# Nanobody substitutions against a YjgF-like protein

The target is a YjgF-like protein from *Clonostachys*, possibly a single domain of it.

Target sequence: MANESSNENFPGRSQLTDLGVGCFNAPGYSTTFAKFANLSNAVTVPANATIIHITGQLGVNDEGELVAGPAQQLLQAFLNVEKNLLAAGARHGWKSVYKCVAYHSPDLNEERLQIYAGLIKEFCGSNKPSQTSVTVPTLWLGAYIEITVEAVVG

Starting nanobody, numbered sequentially like the target: QVQLQESGGGLVQAGDSLRLSCAASGREILGYVMGWFRQAPGKEREFVAGISPIGSRIHYADFVKGRFTISRDNVKNTVYLQMNSLKPEDTAVYYCAARGETDISVDREEYDYWGQGTQVTVSS

Modelled complex:
Amino acid sequence: MANESSNENFPGRSQLTDLGVGCFNAPGYSTTFAKFANLSNAVTVPANATIIHITGQLGVNDEGELVAGPAQQLLQAFLNVEKNLLAAGARHGWKSVYKCVAYHSPDLNEERLQIYAGLIKEFCGSNKPSQTSVTVPTLWLGAYIEITVEAVVG
Amino acid sequence: QVQLQESGGGLVQAGDSLRLSCAASGREILGYVMGWFRQAPGKEREFVAGISPIGSRIHYADFVKGRFTISRDNVKNTVYLQMNSLKPEDTAVYYCAARGETDISVDREEYDYWGQGTQVTVSS
């Protein structure tokens, strides 16, 4: 078991630390960027962890239709990730996520980035997973966002 | 960028209830921590309640617990403060505030956008 001294790159303990995940940032730019973006530049996962991979989730309702409006569609994508995390045994949902990749439609603007950042913090809490966000030319169904994550069972 | 407009203040008697509303425009509040502050005559503006972007975290000042409830409706772009069992010491101008960071803060200097306030007066 890793002790708290081996994971002192962030203040306090997090849910990921309790699952054995380490979170790290190099000194300098990486540390500054991690604080700004609420992420970790590097994560480690224990060799004995059961790892969950979540297929890219769109902001669709139970009928498979895109939820109207960018804000509500972004929220629905996060909820769809959480539903599948729970189904795969991540009992605390997003708080077991150590890596998140978001694909955004090309019309991404400051407002959608603000909403995305808020939702990441809301769902991840004090955890700071590794993160990548990029824009892509199109997403299935004309969606605003598609999210894939990696998490640990627990 | 976010414009906030409070409403629902007024003169009430001790023990009464009052519901404050804060309508937001210009931006969707889903991305913001929202808060209520108040300022009594001769006092500094103080934290009353805060709510995270989707409401999974809520924080109340110690003097408020049990009497006030903060809520938000992100579809209507509105934040509410339900105030029950009002006391004369609750008399103040109540302000709605929005914070672009994602943690609730009790520090008024951490909030980026403010409404003009609504007066609540509680007579004994």
């Amino acid at each position: 078991m890793a002790n708290e001294s081996s994971n002192e790159n962030f203040p306090g303990r997090s849910q990921l630390t309790d699952l054995g995940v380490g979170c790290f940032n190099a000194p300098g730019y990486s540390t500054t960027f991690a604080k700004f973006a609420n992420l970790s530049n590097a994560v480690t996962v224990p060799a004995n962890a059961t790892i969950i991979h979540i297929t890219g989730q769109l902001g669709v309702n139970d009928e498979g239709e895109l939820v109207a409006g960018p804000a509500q569609q972004l929220l629905q994508a996060f909820l769809n990730v959480e539903k599948n995390l729970l189904a795969a045994g991540a009992r605390h949902g997003w708080k077991s996520v150590y890596k998140c990749v978001a694909y955004h439609s090309p019309d991404l603007n400051e407002e959608r980035l603000q909403i995305y950042a808020g939702l990441i913090k809301e769902f991840c809490g004090s955890n700071k997973p590794s993160q990548t966000s990029v824009t892509v030319p199109t997403l299935w169904l004309g969606a605003y966002i598609e999210i894939t994550v990696e998490a640990v069972v627990g | 960028q976010v414009q906030l407009q409070e409403s629902g203040g007024g003169l009430v008697q001790a023990g009464d209830s009052l519901r404050l509303s804060c309508a937001a425009s210009g931006r969707e509040i889903l991305g913001y921590v929202m808060g209520w502050f108040r300022q009594a005559p001769g006092k500094e503006r103080e934290f009353v309640a805060g709510i995270s972007p989707i409401g999974s975290r809520i924080h109340y000042a110690d003097f408020v617990k049990g009497r006030f409830t903060i809520s938000r409706d992100n579809v209507k772009n509105t934040v509410y403060l339900q105030m029950n069992s009002l006391k004369p010491e609750d008399t103040a101008v109540y302000y709605c505030a929005a914070r672009g960071e994602t943690d609730i803060s009790v520090d008024r200097e951490e909030y980026d956008y403010w409404g003009q306030g609504t007066q609540v007066t509680v007579s004994s």

Every structure and binding outcome here comes from computation, not measurement.

## R27D and I54T

What happens when the nanobody takes R27D in CDR1 and I54T in CDR2? The pair is predicted to impair binding severely. In the starting design, Arg27 forms a salt bridge with target Glu110, while Ile54 lies against target Glu122 and Phe123. Aspartate would face a like charge, and threonine offers less nonpolar surface. The candidate cannot be placed reliably, so these explanations are inferences.

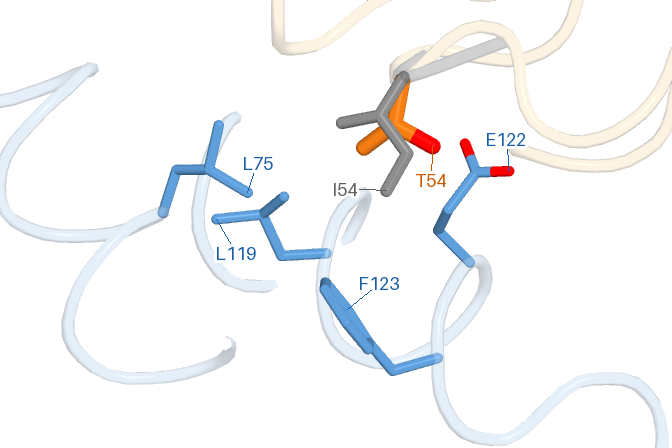
I54T overlaid on the earlier pose near Leu75, Glu122 and Phe123, with the old side chain gray, the new one orange and target residues blue. Dashes in these pictures mark polar contacts in a single prediction; the text goes by what most predictions agree on, which may be fewer bonds.

## G31I and R57I

How do G31I in CDR1 and R57I in CDR2 fare? They are predicted to impair binding, and the new contacts are uncertain. The binder's Gly31 makes a backbone hydrogen bond to target Gln114, whereas Arg57 only grazes target Lys121 and Glu122. A branched side chain at position 31 may crowd that close approach.

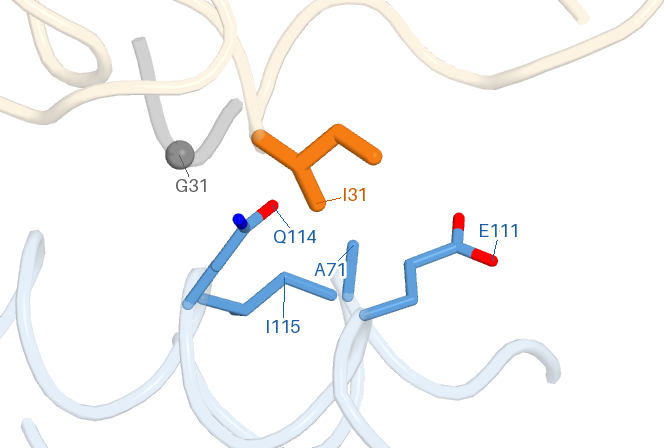
G31I beside target Glu111, Gln114 and Ile115.

## G31I and P53R

What if G31I comes with P53R in CDR2? A large impairment of binding is predicted, with no dependable pose. The binder's Pro53 rests against target Glu122, and arginine would replace its rigid ring with a long, charged chain. Since Gly31 also changes, the loss cannot be assigned to arginine.

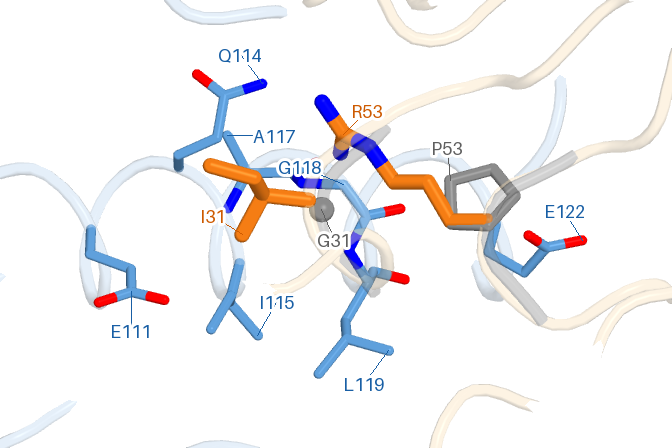
G31I and P53R overlaid on the earlier pose near target Gln114, Gly118 and Glu122.

## G55S and S56I

Can CDR2 accommodate G55S and S56I? Together they are predicted to impair binding sharply. The binder's Ser56 hydrogen-bonds to target Glu122 through both side chain and backbone, and isoleucine lacks the hydroxyl. Gly55 makes little contact but may help the loop turn.

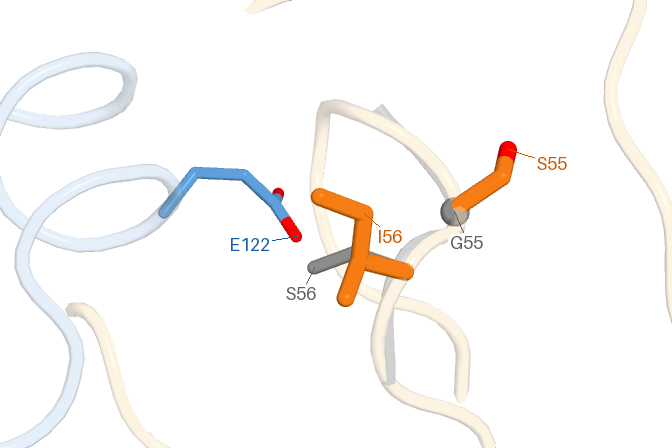
G55S and S56I overlaid on the earlier pose by target Glu122.

## G55E and D103G

What follows from G55E in CDR2 and D103G in CDR3? The prediction is that they greatly impair binding. Removing the binder's Asp103 forfeits a salt bridge with target Lys121, while Glu55 adds negative charge to the loop holding target Glu122. Either could matter, and the model is too uncertain to show new contacts.

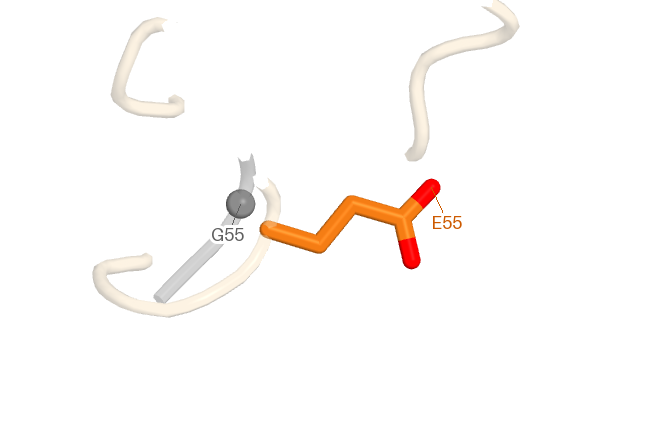
G55E overlaid on the earlier pose, with no target residue close enough to draw.

## Y32Q and G100V

How does the nanobody respond to Y32Q in CDR1 and G100V in CDR3? This candidate is predicted to impair binding heavily. Both original residues meet target Gln114, Tyr32 by packing and Gly100 by a backbone hydrogen bond. Losing the aromatic ring and adding bulk at the glycine may disturb that meeting point.

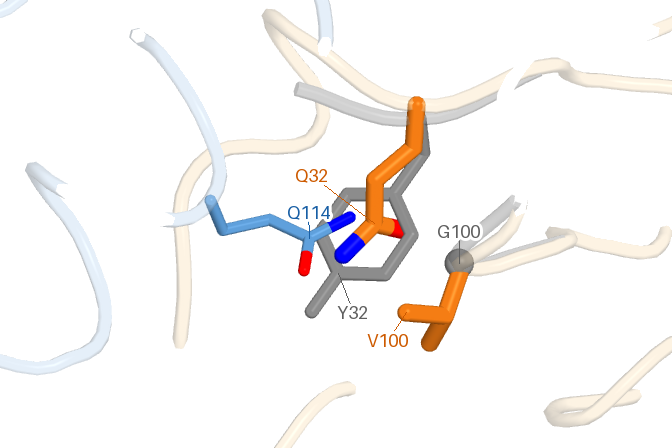
Y32Q and G100V overlaid on the earlier pose around target Gln114.

## S52I and G100S

What about S52I in CDR2 with G100S in CDR3? These substitutions are predicted to impair binding by a wide margin. The binder's Ser52 hydrogen-bonds to target Glu122, which an isoleucine side chain cannot do. Serine at position 100 is small, but may still restrict the backbone near target Gln114.

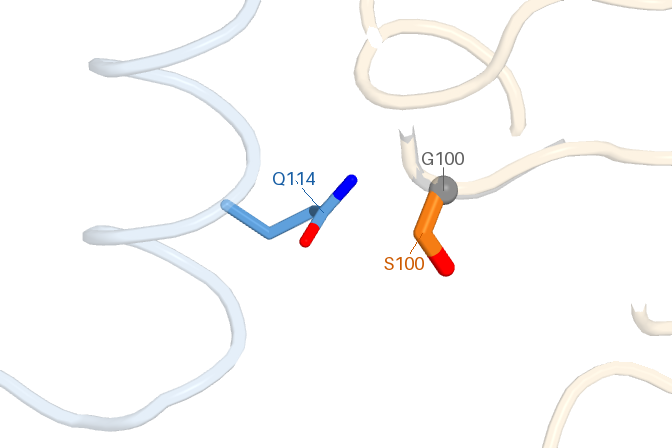
G100S overlaid on the earlier pose by target Gln114.

## R27A and I54L

Where do R27A in CDR1 and I54L in CDR2 leave the design? They are predicted to impair binding. Alanine cannot pair with target Glu110. Leucine stays hydrophobic but branches differently, perhaps altering the fit against target Phe123. Without a trustworthy pose, neither explanation is established.

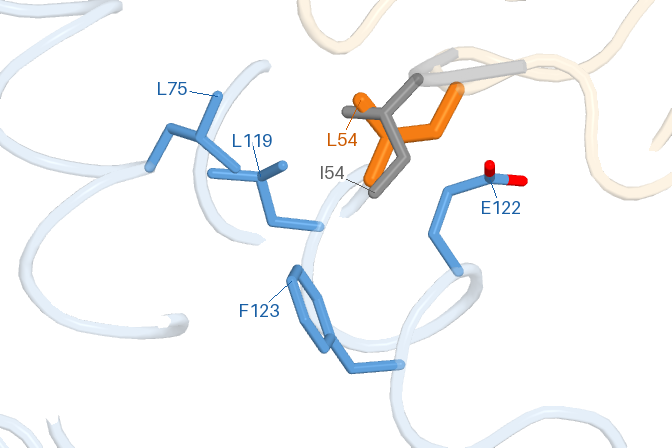
I54L among target Leu75, Leu119, Glu122 and Phe123.

## G55F and G100A

What do G55F in CDR2 and G100A in CDR3 do? The computed effect is to impair binding greatly. The binder's Gly55 merely brushes target Glu122, and Gly100 bonds to target Gln114 through its backbone. Glycine permits backbone angles that other residues resist, so either loop may lose its shape.

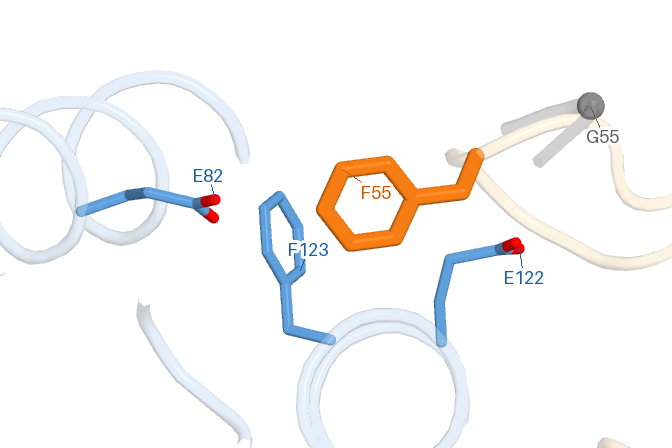
G55F overlaid on the earlier pose near target Glu82, Glu122 and Phe123.

## G31L and G55N

How does G31L in CDR1 combine with G55N in CDR2? The combination is predicted to impair binding severely, leaving the pose unresolved. Asparagine can often replace glycine in a turn, but leucine adds considerable bulk where the binder's backbone meets target Gln114. Their effects cannot be separated.

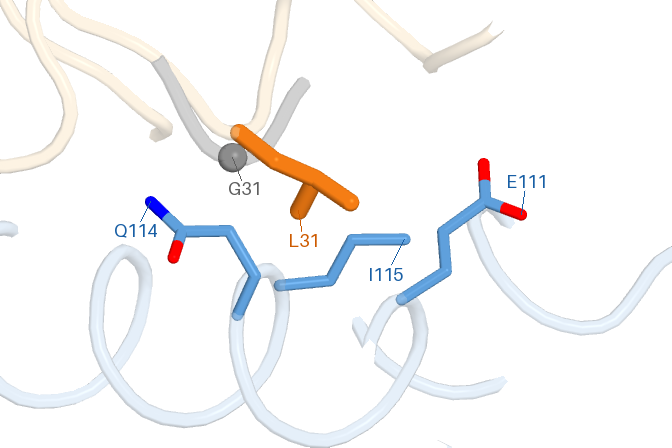
G31L overlaid on the earlier pose near target Glu111, Gln114 and Ile115.

## L30N and G31T

Does CDR1 accept L30N and G31T? They are predicted to impair binding steeply. The binder's Leu30 covers target Ala71 and Ile115, a nonpolar patch that asparagine probably suits poorly. Threonine also puts a branched side chain at the backbone contact with target Gln114.

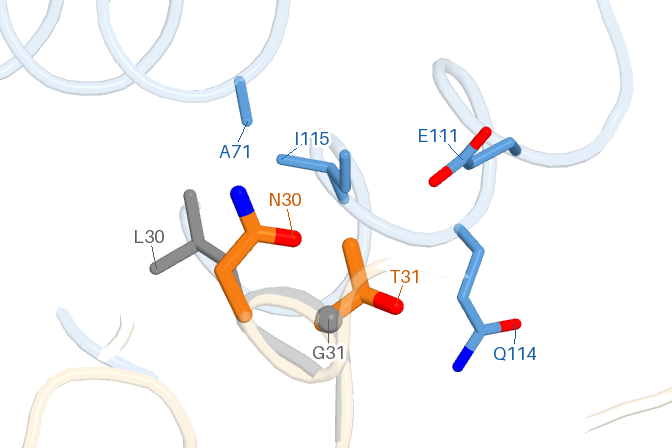
L30N and G31T overlaid on the earlier pose near target Ala71, Gln114 and Ile115.

## S52L and G100D

What comes of S52L in CDR2 and G100D in CDR3? A large impairment of binding is predicted. Leucine removes the binder hydroxyl that bonds to target Glu122, and aspartate adds bulk and charge beside target Gln114. No reliable arrangement emerges, and the starting design remains the current lead.

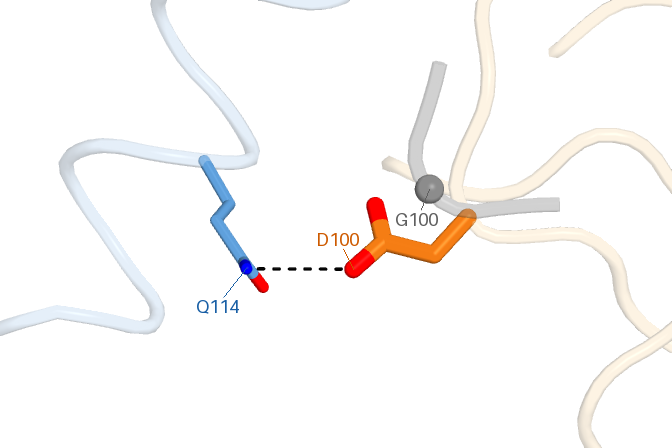
G100D beside target Gln114.

## S52T and T102W

What is the effect of S52T in CDR2 and T102W in CDR3? The pair is predicted to improve binding greatly, and both substitutions carry forward into the current lead.

The binder's Thr52 keeps the hydrogen bond to target Glu122, as its hydroxyl allows. The old Thr102 touches target Gly118 and Lys121, while Trp102 also reaches Gln114 and Ala117. A broad ring plausibly suits this stretch of helix, where small residues leave room. Meanwhile, binder Glu28 stops packing against target Glu111. The wider coverage by tryptophan may explain the gain, though neither substitution is tested alone.

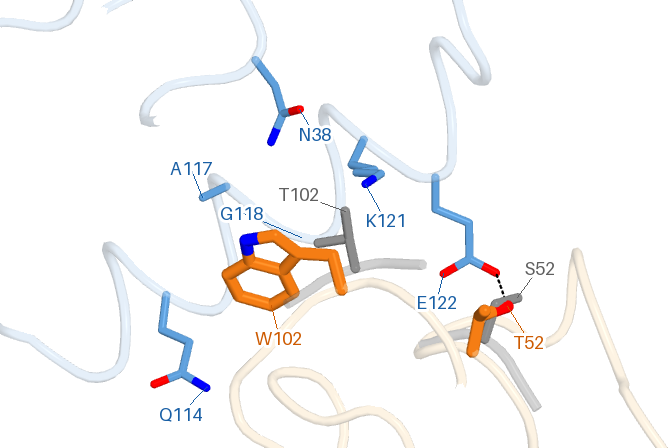
S52T and T102W near target Gln114, Ala117, Gly118, Lys121 and Glu122.

## P53R and R57K

How do P53R and R57K, both in CDR2, affect the current lead? They are predicted to improve binding, and both are kept.

Where Pro53 lay against target Glu122, Arg53 packs against target Gly118 and makes a backbone hydrogen bond to Glu122. Unlike proline, arginine has a backbone NH to donate, which may help. Lys57 stays as peripheral as the arginine it replaces.

Elsewhere, binder Leu30 gains contact with target Leu119. Binder Arg27 loses its salt bridge to target Glu110, and target Gln114 loses its hydrogen bond from Gly100 and its packing with Trp102. The earlier loss with P53R may therefore reflect its partner G31I, although the background also differs.

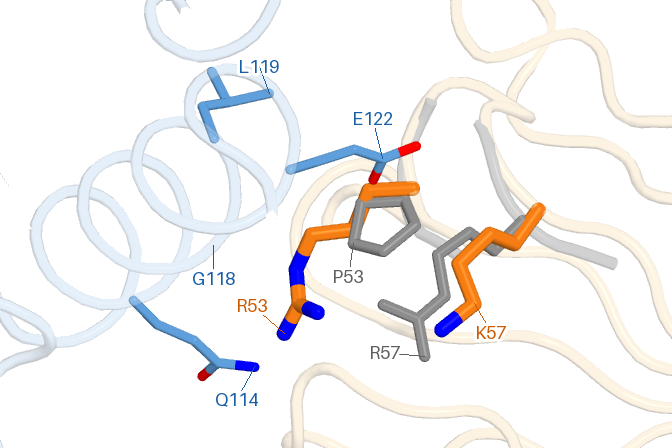
P53R and R57K near target Gln114, Gly118, Leu119 and Glu122.

## L30D and G100A

What happens with L30D in CDR1 and G100A in CDR3? They are predicted to impair binding sharply, with no settled pose. The binder's Leu30 now covers target Ala71, Ile115 and Leu119, where burying a charge would probably be costly. Gly100 now hardly reaches target Gln114, but may still shape its loop.

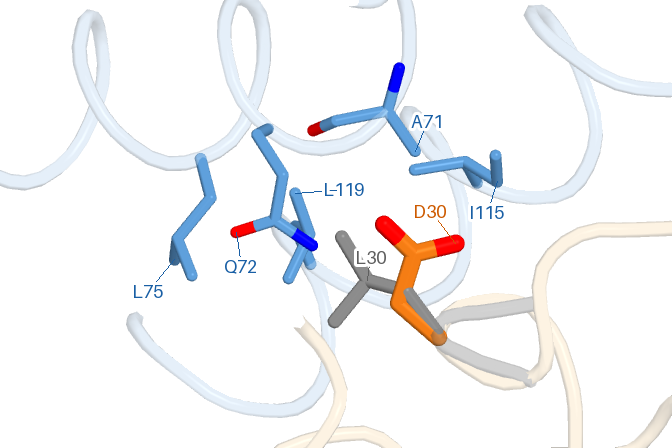
L30D overlaid on the earlier pose among target Ala71, Ile115 and Leu119.

## G31P and W102T

How does the current lead take G31P in CDR1 and W102T in CDR3? The prediction is that they impair binding heavily. Proline constrains the binder's backbone where it bonds to target Gln114, and restoring threonine removes the ring resting on target Lys121. With both changed, tryptophan's share remains unknown.

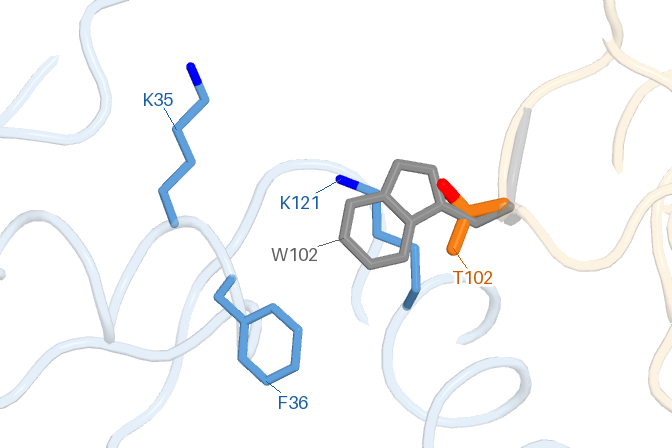
W102T overlaid on the earlier pose near target Lys35, Phe36 and Lys121.

## G55L and S56Y

What do G55L and S56Y bring to CDR2? They are predicted to impair binding greatly. The binder's Ser56 both packs against and hydrogen-bonds to target Glu122. Tyrosine holds its hydroxyl much farther out, probably too far for the same bond, and leucine may strain the neighboring turn.

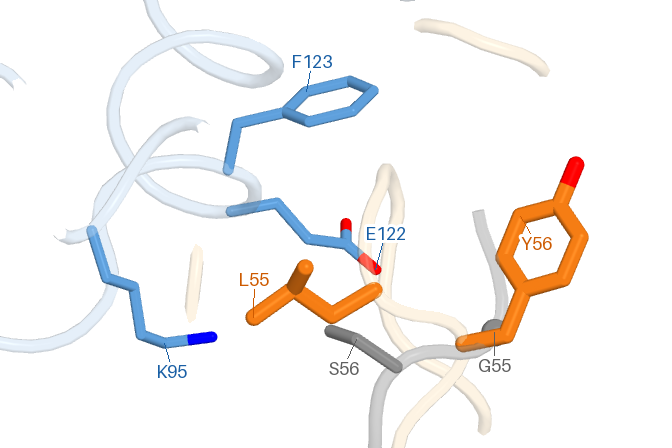
G55L and S56Y overlaid on the earlier pose near target Lys95, Glu122 and Phe123.

## G31K and Y32D

What results from G31K and Y32D in CDR1? This candidate is predicted to impair binding severely, and its placement is uncertain. The binder's Tyr32 now only skims target Gln114, while Gly31 still bonds to it. Lysine may crowd that contact, and aspartate may be repelled by target Glu111.

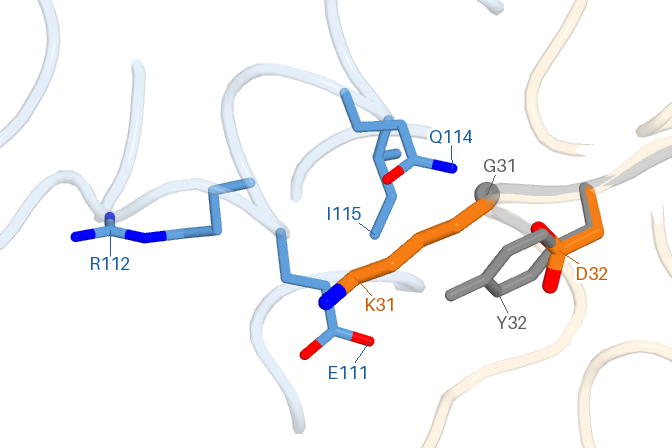
G31K and Y32D overlaid on the earlier pose near target Glu111, Arg112 and Gln114.

## The final design

The best design carries S52T, P53R, R57K and T102W. It is predicted to improve binding greatly over the start, with moderate confidence in the modelled interface.

Final sequence: QVQLQESGGGLVQAGDSLRLSCAASGREILGYVMGWFRQAPGKEREFVAGITRIGSKIHYADFVKGRFTISRDNVKNTVYLQMNSLKPEDTAVYYCAARGEWDISVDREEYDYWGQGTQVTVSS

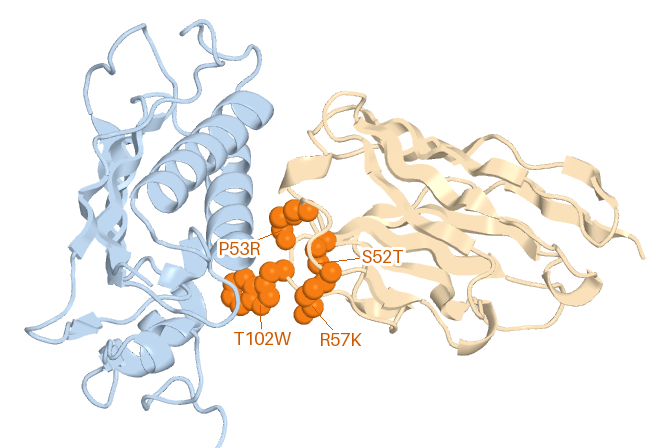
The whole final complex, with the target pale blue, the binder pale orange and side chains that differ from the start as orange spheres.

## What this target wants

The predictions favor a binder lying across the target's helices, with CDR2 gathered around target Glu122. Small hydroxyl side chains at binder positions 52 and 56 hydrogen-bond to it, as do the backbones of Arg53, Ile54 and Ser56.

Nonpolar packing is favored on either side. Binder Leu30 covers target Ala71, Ile115 and Leu119, and binder Ile54 meets target Leu75 and Phe123. A large aromatic residue at binder position 102 appears to suit target Lys121. At the edge, binder Arg27 and Glu28 contact target Glu111, while framework Asn74 and Val75 meet target Gln72.

The predictions also favor keeping binder glycines 31, 55 and 100, with Gly31 bonding to target Gln114. Every candidate replacing one of them fares worse. They likewise argue against polar residues at position 30 and bulky replacements at 52 or 56. Because all substitutions come in pairs, these preferences are inferred from patterns across candidates.